# Mutations in a nanobody designed against a Staphylococcaceae phage protein

The target is a phage protein from Staphylococcaceae, and the sequence shown may be a single domain of it. The site is largely helical, with a cluster of glutamates beside a surface of histidines and hydrophobic side chains.

Target sequence: MNYFLAIFKGKETDIKIITETKVIDEKSVSVPSHNYVKSLAEEIIELSHQNNLFHNDIKGIGLNIDDPEHIGYNSVESLKNDMTSTFGFEAIIDNDYEDLLVQLMK

Starting nanobody sequence: QLQLVESGGGLVQPGGSLRLSCAASGFDSDVLFYAWVRQPHGKGLEYIATIRGRDGSTYYSDSVKGRFTISRDNAKNTLYLQMNSLKPEDTAMYYCARLDGNTDPDKAYKGQGTQVTVSS

In silico complex, binder last:
């Protein structure tokens, strides 16, 4: 199964396409905080298309972020809802990278 | 109001070529991608080609790569799919779609579709 993974680092976000066993592709991108979710979608969907992966090839998206307020969200739940609506599949948000991966791949 | 109208489908022999058109009533600057999606009879929708709204980069599923070409004519507000080396397994209803939010092909805004049948 293929998954989207984003790691918020402030000025940069690391985006990855992963499986249970490997990283298919990855890059660091500058994603504006004021329009974060739509800007993230543009970058990670393009990375997906560059690898010949389309919506039905992706099971979910994970975002590793300490504090949703860094990108203008009041709560994890409001960020999760916006991401789920934008990507069209379930979004998992967690500040613990290992817990994020367990939830995403379950 | 955006409208998408597909045309150019028909019956063609294996190995043949066909060009599909998608007339749009207008393009939105917020569109991430335009796409061709197909649905073989009794199966789910699948994306086969996409074109990035911002810079025109094109991407293809493995099933059509090297045989199909997506293109866009901005002056005519028209999206095209050139289909070469057609196979019976390309038989499907073909839709054009826009991806400006939810990318689920079942939920994508798309036209009525145009049937392509590849048969001897």
């Amino acid at each position: 199964m293929n998954y989207f993974l984003a790691i918020f680092k402030g000025k940069e976000t690391d985006i990855k396409i992963i499986t249970e066993t490997k990283v298919i592709d990855e890059k660091s991108v500058s994603v504006p905080s004021h329009n974060y979710v739509k800007s993230l979608a543009e970058e990670i969907i393009e990375l997906s298309h560059q690898n010949n992966l389309f919506h039905n090839d992706i099971k979910g998206i994970g975002l590793n972020i300490d504090d949703p307020e860094h990108i203008g969200y009041n709560s994890v739940e409001s960020l999760k809802n916006d991401m789920t609506s934008t990507f069209g599949f379930e979004a998992i948000i967690d500040n613990d990278y290992e817990d994020l991966l367990v939830q995403l791949m379950k | 109001q955006l409208q998408l109208v597909e045309s150019g489908g028909g019956l063609v022999q294996p190995g043949g070529s066909l060009r599909l058109s998608c007339a749009a009533s207008g393009f939105d600057s917020d569109v991430l991608f335009y796409a061709w999606v197909r649905q073989p009879h009794g199966k789910g929708l699948e994306y086969i080609a996409t074109i990035r709204g911002r810079d025109g980069s094109t991407y293809y599923s493995d099933s059509v790569k090297g045989r199909f070409t997506i293109s866009r004519d901005n002056a005519k507000n028209t999206l095209y799919l050139q289909m070469n080396s057609l196979k019976p397994e390309d038989t499907a209803m073909y839709y054009c779609a826009r991806l400006d939010g939810n990318t689920d092909p079942d939920k994508a805004y798309k036209g009525q579709g145009t049937q392509v049948t590849v048969s001897s």

All structures and binding outcomes described here are computed rather than measured. Numbering is sequential along each chain and follows no antibody scheme.

At the start, the binder's Arg52 and Arg54 form salt bridges with the glutamate cluster, and its Phe33 lies against target Ile45, Glu46 and His49. Its third complementarity-determining region (CDR3) meets the target around His55. Every mutation is in the binder. Each mutant is made from and compared with the reference, the best design so far, which is initially the starting nanobody.

## 1. Threonine in place of Asp100, asparagine in place of Thr103

Both positions lie in CDR3. Asp100 has no lasting target contact, while Thr103 rests on target His55 and hydrogen-bonds to it and to the backbone of Phe87. The mutant scores above the starting design and becomes the reference.

Thr100 makes a backbone hydrogen bond to target Lys38, whereas Asn103 only grazes His55. Elsewhere, binder Leu32 now meets target Lys38, Arg54 pairs with target Glu43, and Tyr60 makes a backbone hydrogen bond to target Asn52. The benefit may come from a resettling of the whole interface, and neither mutation can be credited alone.

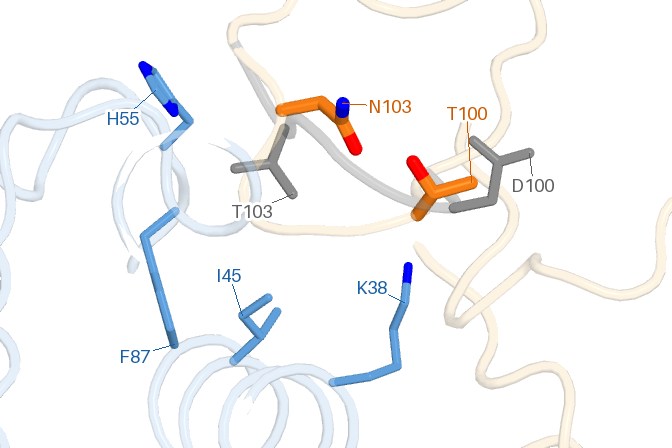
Asparagine in place of Thr103 and threonine in place of Asp100, with old side chains gray, new ones orange, and target Lys38, Ile45, His55 and Phe87 blue. Dashes in these pictures mark polar contacts in a single prediction; some don't hold up in repeat predictions, and the text doesn't count them.

## 2. Lysine in place of Ser57, threonine in place of Asn103

Ser57 in CDR2 brushes target Glu46, and Asn103 makes similarly light contact with target His55. Computed binding goes down sharply, and the reference is kept.

The mutant cannot be placed reliably on the target. Threonine at 103 is compatible with the starting interface, which casts some suspicion on the lysine, but the light contacts at these positions do not explain the loss.

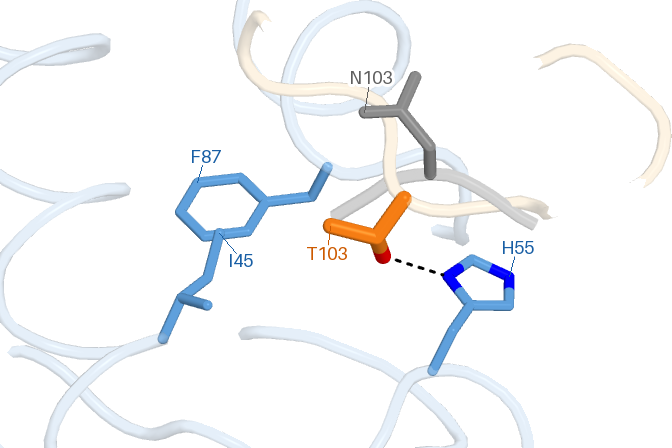
Threonine in place of Asn103, shown with target Ile45, His55 and Phe87.

## 3. Threonine in place of Tyr59, asparagine in place of Leu99

Tyr59, at the end of CDR2, hydrogen-bonds to target Glu46 and lies across Glu46, His49 and Gln50. Leu99 in CDR3 only just reaches target His49. This mutant is expected to be a much weaker binder and is set aside.

No dependable complex emerges. Threonine is probably too short to cover the same surface as tyrosine, although a polar residue at 99 could also unsettle the base of CDR3.

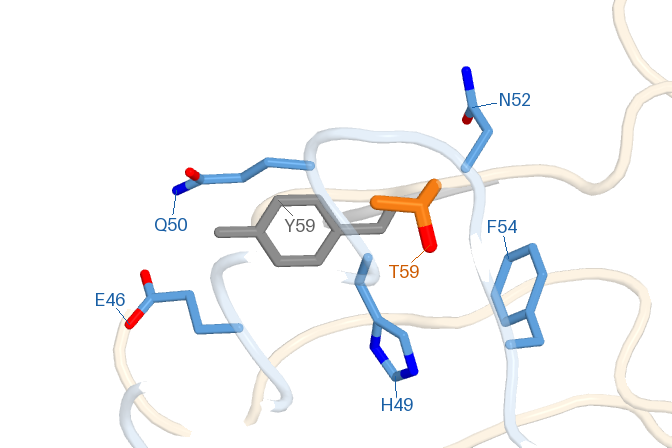
Threonine in place of Tyr59, shown with target Glu46, His49, Gln50 and Phe54.

## 4. Leucine in place of Arg52, isoleucine in place of Asn102

Arg52 in CDR2 forms salt bridges with target Glu42, Glu43 and Glu46. Asn102 in CDR3 sits among target Phe4, Ile45, His55 and Phe87, hydrogen-bonding to His55 and the backbones of Thr86 and Phe87. The modelled interaction gets far weaker, so the reference stands.

The mutant's binding mode is uncertain. Leucine cannot pair with glutamates and isoleucine offers no side-chain hydrogen bonds, so either mutation could be responsible.

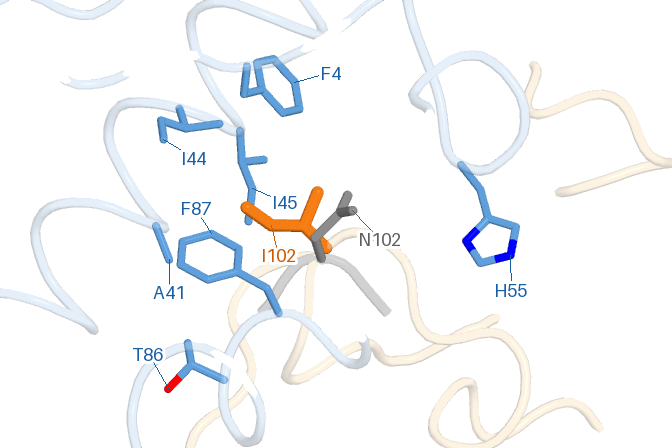
Isoleucine in place of Asn102, shown with target Phe4, Ile45, His55, Thr86 and Phe87.

## 5. Arginine in place of Phe33

Phe33 in CDR1 presses against Ile45, Glu46 and His49 on the target helix. The mutant scores far below the reference and is not retained.

Its new contacts cannot be assigned with confidence. Although glutamates are close by, this position appears to need a nonpolar ring, and burying a charge against target Ile45 is likely to be costly.

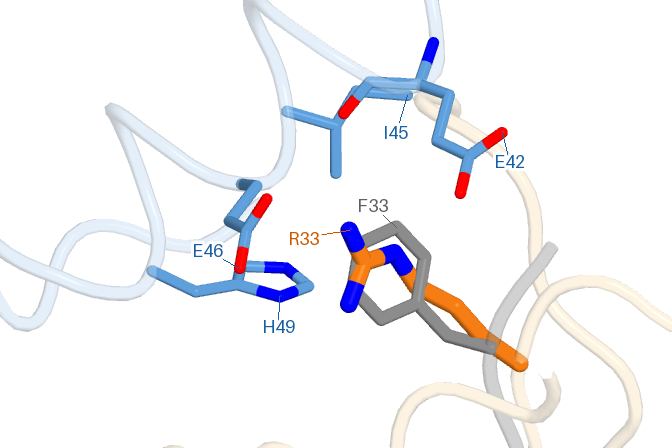
Arginine in place of Phe33, overlaid on the reference pose with target Glu42, Ile45, Glu46 and His49.

## 6. Glycine in place of Asn102

Asn102 contacts target Phe4, Ile45, His55 and Phe87 and ties CDR3 to the target through hydrogen bonds. With glycine, computed binding goes down steeply, and the reference is unchanged.

The nanobody finds no well-defined position. This single mutation suggests that the side chain at 102 matters: removing it probably leaves a gap and makes the loop more flexible.

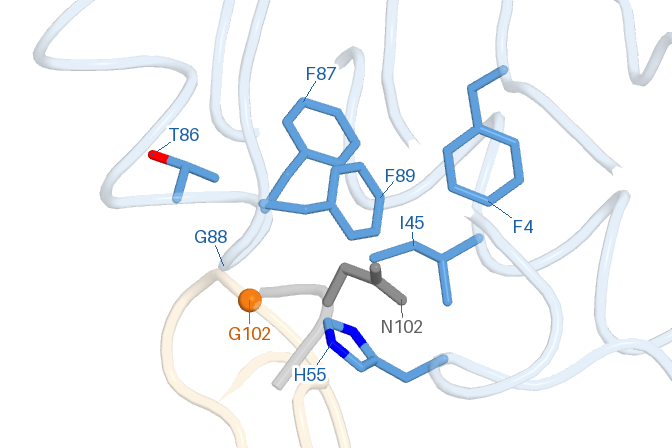
Glycine in place of Asn102, shown with target Phe4, Ile45, His55, Phe87 and Phe89.

## 7. Phenylalanine in place of Arg52

Arg52 lies along target Glu42 and Glu46 and pairs with both, as well as with Glu43. The result is expected to be a far weaker binder, and arginine stays.

No trustworthy arrangement is predicted. Phenylalanine supplies bulk without charge, so the likely cause is loss of the salt bridges, which also fits the leucine in mutant 4.

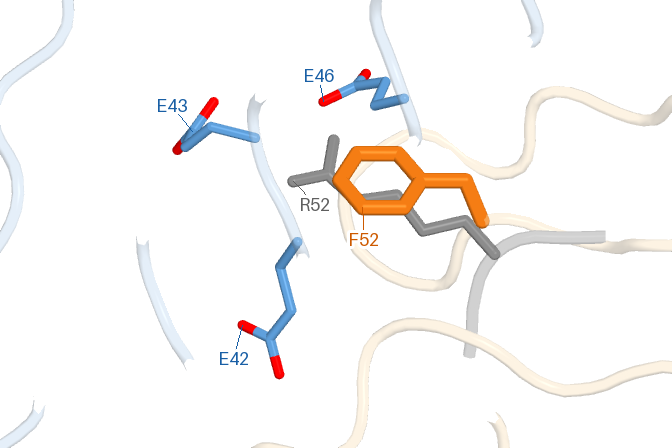
Phenylalanine in place of Arg52, shown with target Glu42, Glu43 and Glu46.

## 8. Proline in place of Asp104

Asp104 in CDR3 rests against target His55 and makes a backbone hydrogen bond to it. The modelled interaction gets stronger, and this mutant becomes the reference.

Pro104 gives up the hydrogen bond but stays against target His55 and also reaches Gly88. Binder Asp30 regains a backbone hydrogen bond to target Lys38, and binder Ser61 again meets target Phe54. Proline may hold the loop in a suitable shape while replacing a charge with nonpolar surface.

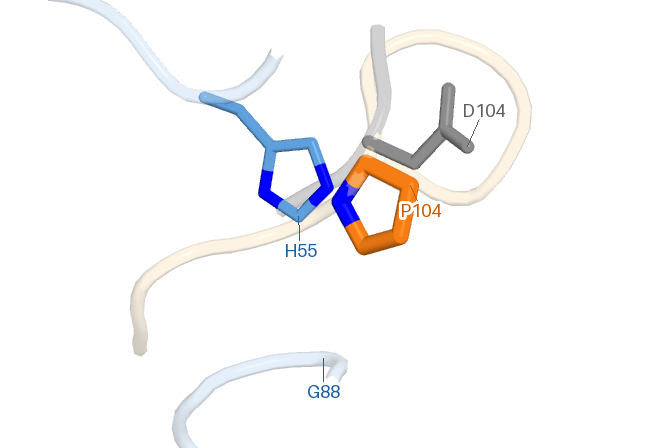
Proline in place of Asp104, shown with target His55 and Gly88.

## 9. Valine in place of Phe33

The ring of Phe33 spans target Ile45, Glu46 and His49. Computed binding goes down by a wide margin, and the mutation is dropped.

The predicted complex is too uncertain to interpret. Valine is hydrophobic but short, so this position seems to need the reach and flat face of the ring as well as its nonpolar character.

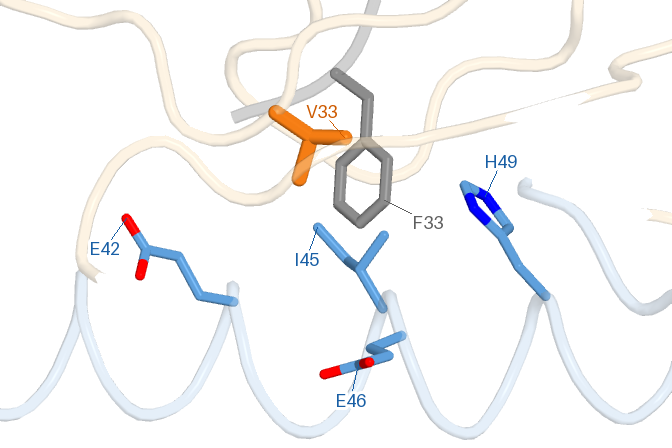
Valine in place of Phe33, shown with target Glu42, Ile45, Glu46 and His49.

## 10. Aspartate in place of Thr100, phenylalanine in place of Asn102

Thr100 now only skims target Lys38. Asn102 contacts target Ile45, His55 and Phe87, with hydrogen bonds to His55, Thr86 and Phe87. The mutant scores above the reference and replaces it.

Asp100, the original residue, is just as peripheral as threonine. Phe102 occupies a largely hydrophobic pocket lined by target Phe4, Ile45, Phe54, His55, Ile58, Phe87 and Phe89. It keeps the backbone hydrogen bonds to His55 and Thr86, while those of the asparagine side chain disappear. Binder Ser61 and Pro105 lose their packing against target Phe54 and Asn56, respectively. Filling the pocket plausibly outweighs these losses, though the two mutations are not tested separately.

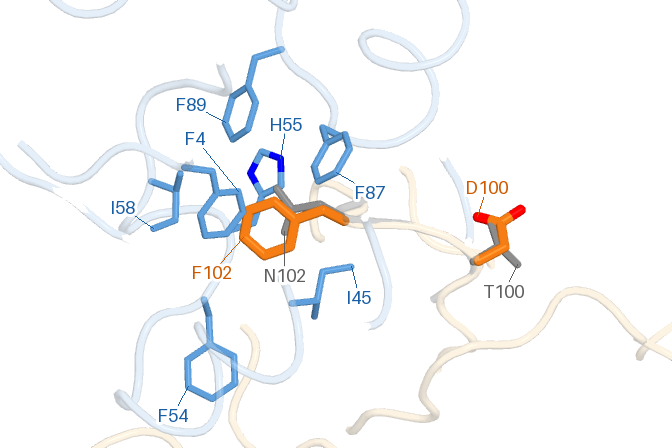
Phenylalanine in place of Asn102 and aspartate in place of Thr100, shown with target Phe4, Ile45, Phe54, His55, Ile58, Phe87 and Phe89.

## 11. Valine in place of Phe33, with Phe102 present

In the new reference, Phe33 still covers target Ile45, Glu46 and His49. The modelled interaction gets much weaker, as in mutant 9, and phenylalanine is kept.

Again there is no reliable placement. The filled pocket under CDR3 apparently cannot compensate for losing the ring in CDR1.

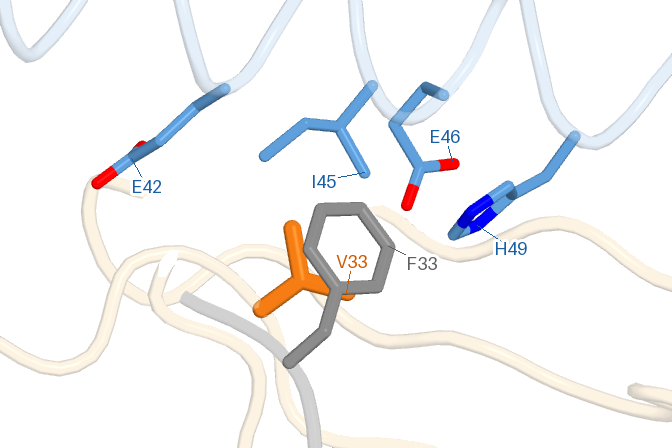
Valine in place of Phe33, drawn beside target Glu42, Ile45, Glu46 and His49.

## 12. Arginine in place of Tyr59, aspartate in place of Pro104

Tyr59 hydrogen-bonds to target Glu46 and also contacts His49 and Gln50, while Pro104 lies on target His55 and Gly88. The mutant scores far below the reference and is discarded.

Its interface is unresolved. Restoring Asp104 undoes a favorable mutation, but earlier references form a defined complex with that residue, so loss of the tyrosine probably contributes too.

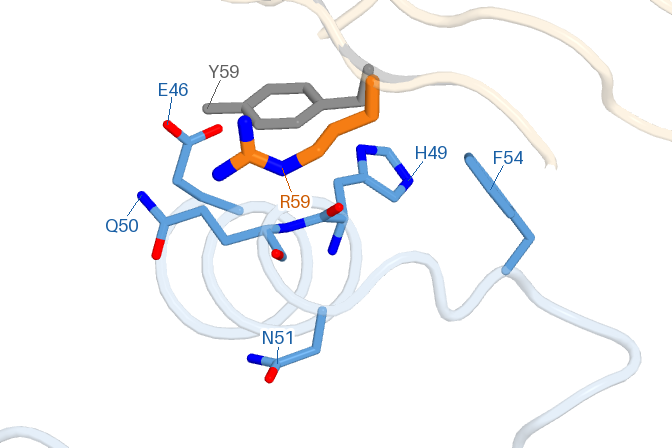
Arginine in place of Tyr59, overlaid on the reference pose with target Glu46, His49, Gln50 and Phe54.

## 13. Tyrosine in place of Arg52, asparagine in place of Phe102

Arg52 pairs with target Glu42 and Glu46, and Phe102 fills the hydrophobic pocket. This combination is expected to be a much weaker binder, and neither mutation is carried forward.

No convincing binding mode appears. The mutations presumably weaken charge pairing and pocket filling together, in unknown proportions.

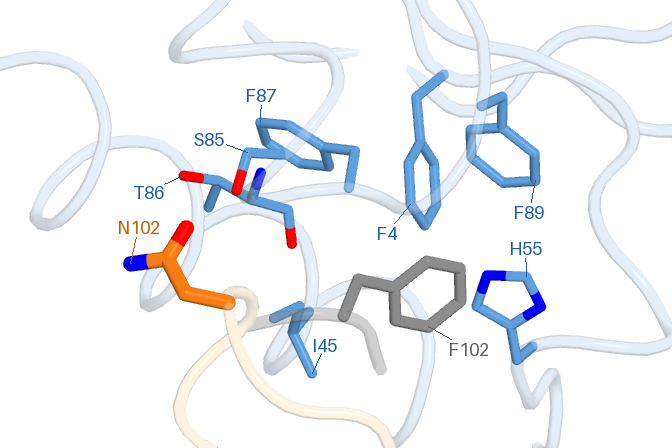
Asparagine in place of Phe102, overlaid on the reference pose with target Phe4, Ile45, His55, Phe87 and Phe89.

## 14. Arginine in place of Leu32, isoleucine in place of Gly101

Leu32 in CDR1 leans on target Lys38 and Glu42, and Gly101 in CDR3 lightly contacts target Ile45 and Thr86. Computed binding goes down greatly, leaving the reference in place.

The nanobody's orientation becomes uncertain. Arginine may be repelled by target Lys38, or isoleucine may crowd the loop beside the pocket, and this pair cannot distinguish the two.

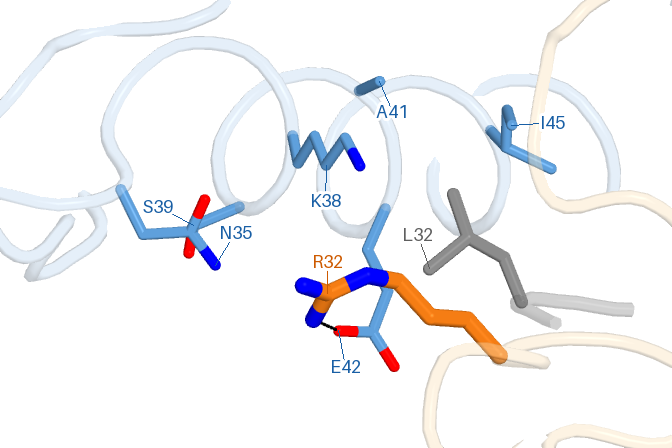
Arginine in place of Leu32, shown with target Lys38, Ala41, Glu42 and Ile45.

## 15. Threonine in place of Tyr59, leucine in place of Pro104

Tyr59 covers target Glu46, His49 and Gln50, and Pro104 meets target His55 and Gly88. The modelled interaction gets far weaker, and the reference holds.

New contacts cannot be read reliably. Every mutant lacking Tyr59 fares poorly, which suggests that it matters, but each carries a second mutation. Here leucine may also relax the loop that proline restrains.

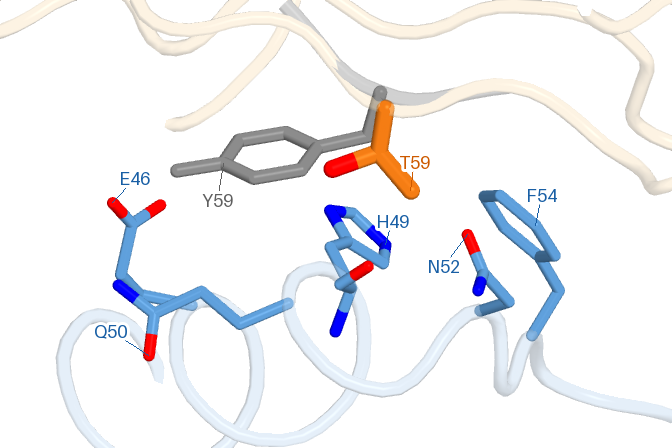
Threonine in place of Tyr59, overlaid on the reference pose with target Glu46, His49, Gln50 and Phe54.

## 16. Histidine in place of Arg54, asparagine in place of Pro105

Arg54 in CDR2 forms salt bridges with target Glu42 and Glu43. Pro105 in CDR3 has only glancing contact with target His55 and Asn56. The mutant scores far below the reference and is not adopted.

The complex is poorly defined. Histidine is shorter than arginine and mostly neutral, so it probably cannot sustain the salt bridges. Removing the proline may also change the shape of CDR3.

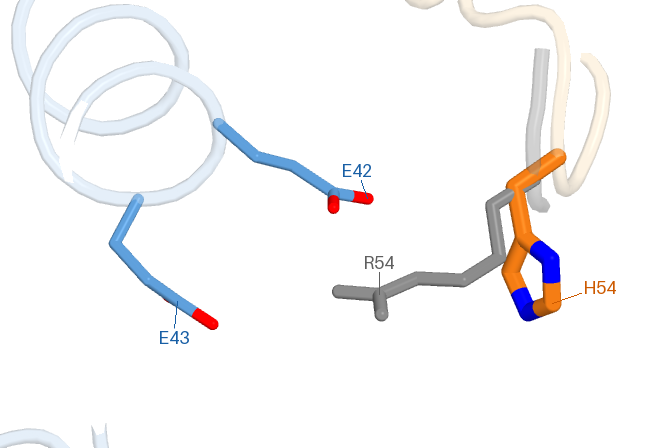
Histidine in place of Arg54, shown with target Glu42 and Glu43.

## 17. Tyrosine in place of Phe33, glycine in place of Arg54

Phe33 sits on target Ile45, Glu46 and His49, and Arg54 pairs with target Glu42 and Glu43. Computed binding goes down sharply, so the reference is retained.

This mutant still has an interpretable interface. Tyr33 stays against target Ile45 and His49 and hydrogen-bonds to Glu46, while Gly54 makes no persistent contact. The close approach of like charges between binder Asp55 and target Glu46 also disappears. The lost salt bridges are a plausible cause of the decline, although a cost from the added hydroxyl cannot be excluded.

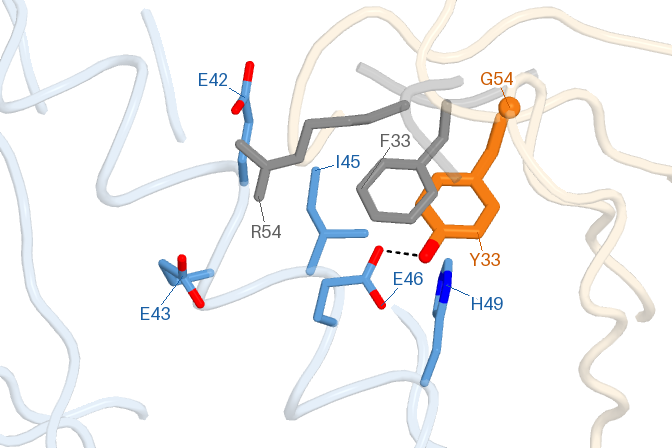
Tyrosine in place of Phe33 and glycine in place of Arg54, shown with target Glu42, Glu43, Ile45, Glu46 and His49.

## The final design and the target's preferences

Mutant 10 is the best design overall and is expected to be a much stronger binder than the starting nanobody. It carries phenylalanine in place of Asn102, asparagine in place of Thr103 and proline in place of Asp104, and its interface is predicted with confidence.

Final nanobody sequence: QLQLVESGGGLVQPGGSLRLSCAASGFDSDVLFYAWVRQPHGKGLEYIATIRGRDGSTYYSDSVKGRFTISRDNAKNTLYLQMNSLKPEDTAMYYCARLDGFNPPDKAYKGQGTQVTVSS

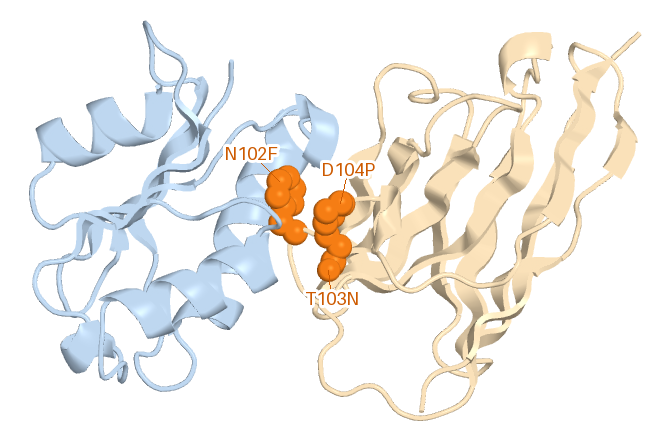
The whole final complex, with the target pale blue, the binder pale orange, and side chains that differ from the start as orange spheres.

The predictions favor positive charge opposite target Glu42, Glu43 and Glu46, supplied by arginine at binder position 52 and probably at 54. Along the same helix they favor phenylalanine at binder position 33, over target Ile45 and His49. Tyrosine at 59 also appears preferred, though the evidence comes only from paired mutations. In CDR3 they favor proline at 104, against target His55 and Gly88, and most likely a large aromatic residue at 102 that fills the pocket while preserving its backbone hydrogen bonds.

The predictions disfavor an uncharged residue at binder position 52, a short or charged one at 33, and glycine at 102. Adding positive charge near the glutamates is not enough on its own: every mutant that introduces a new arginine or lysine is expected to bind much more weakly.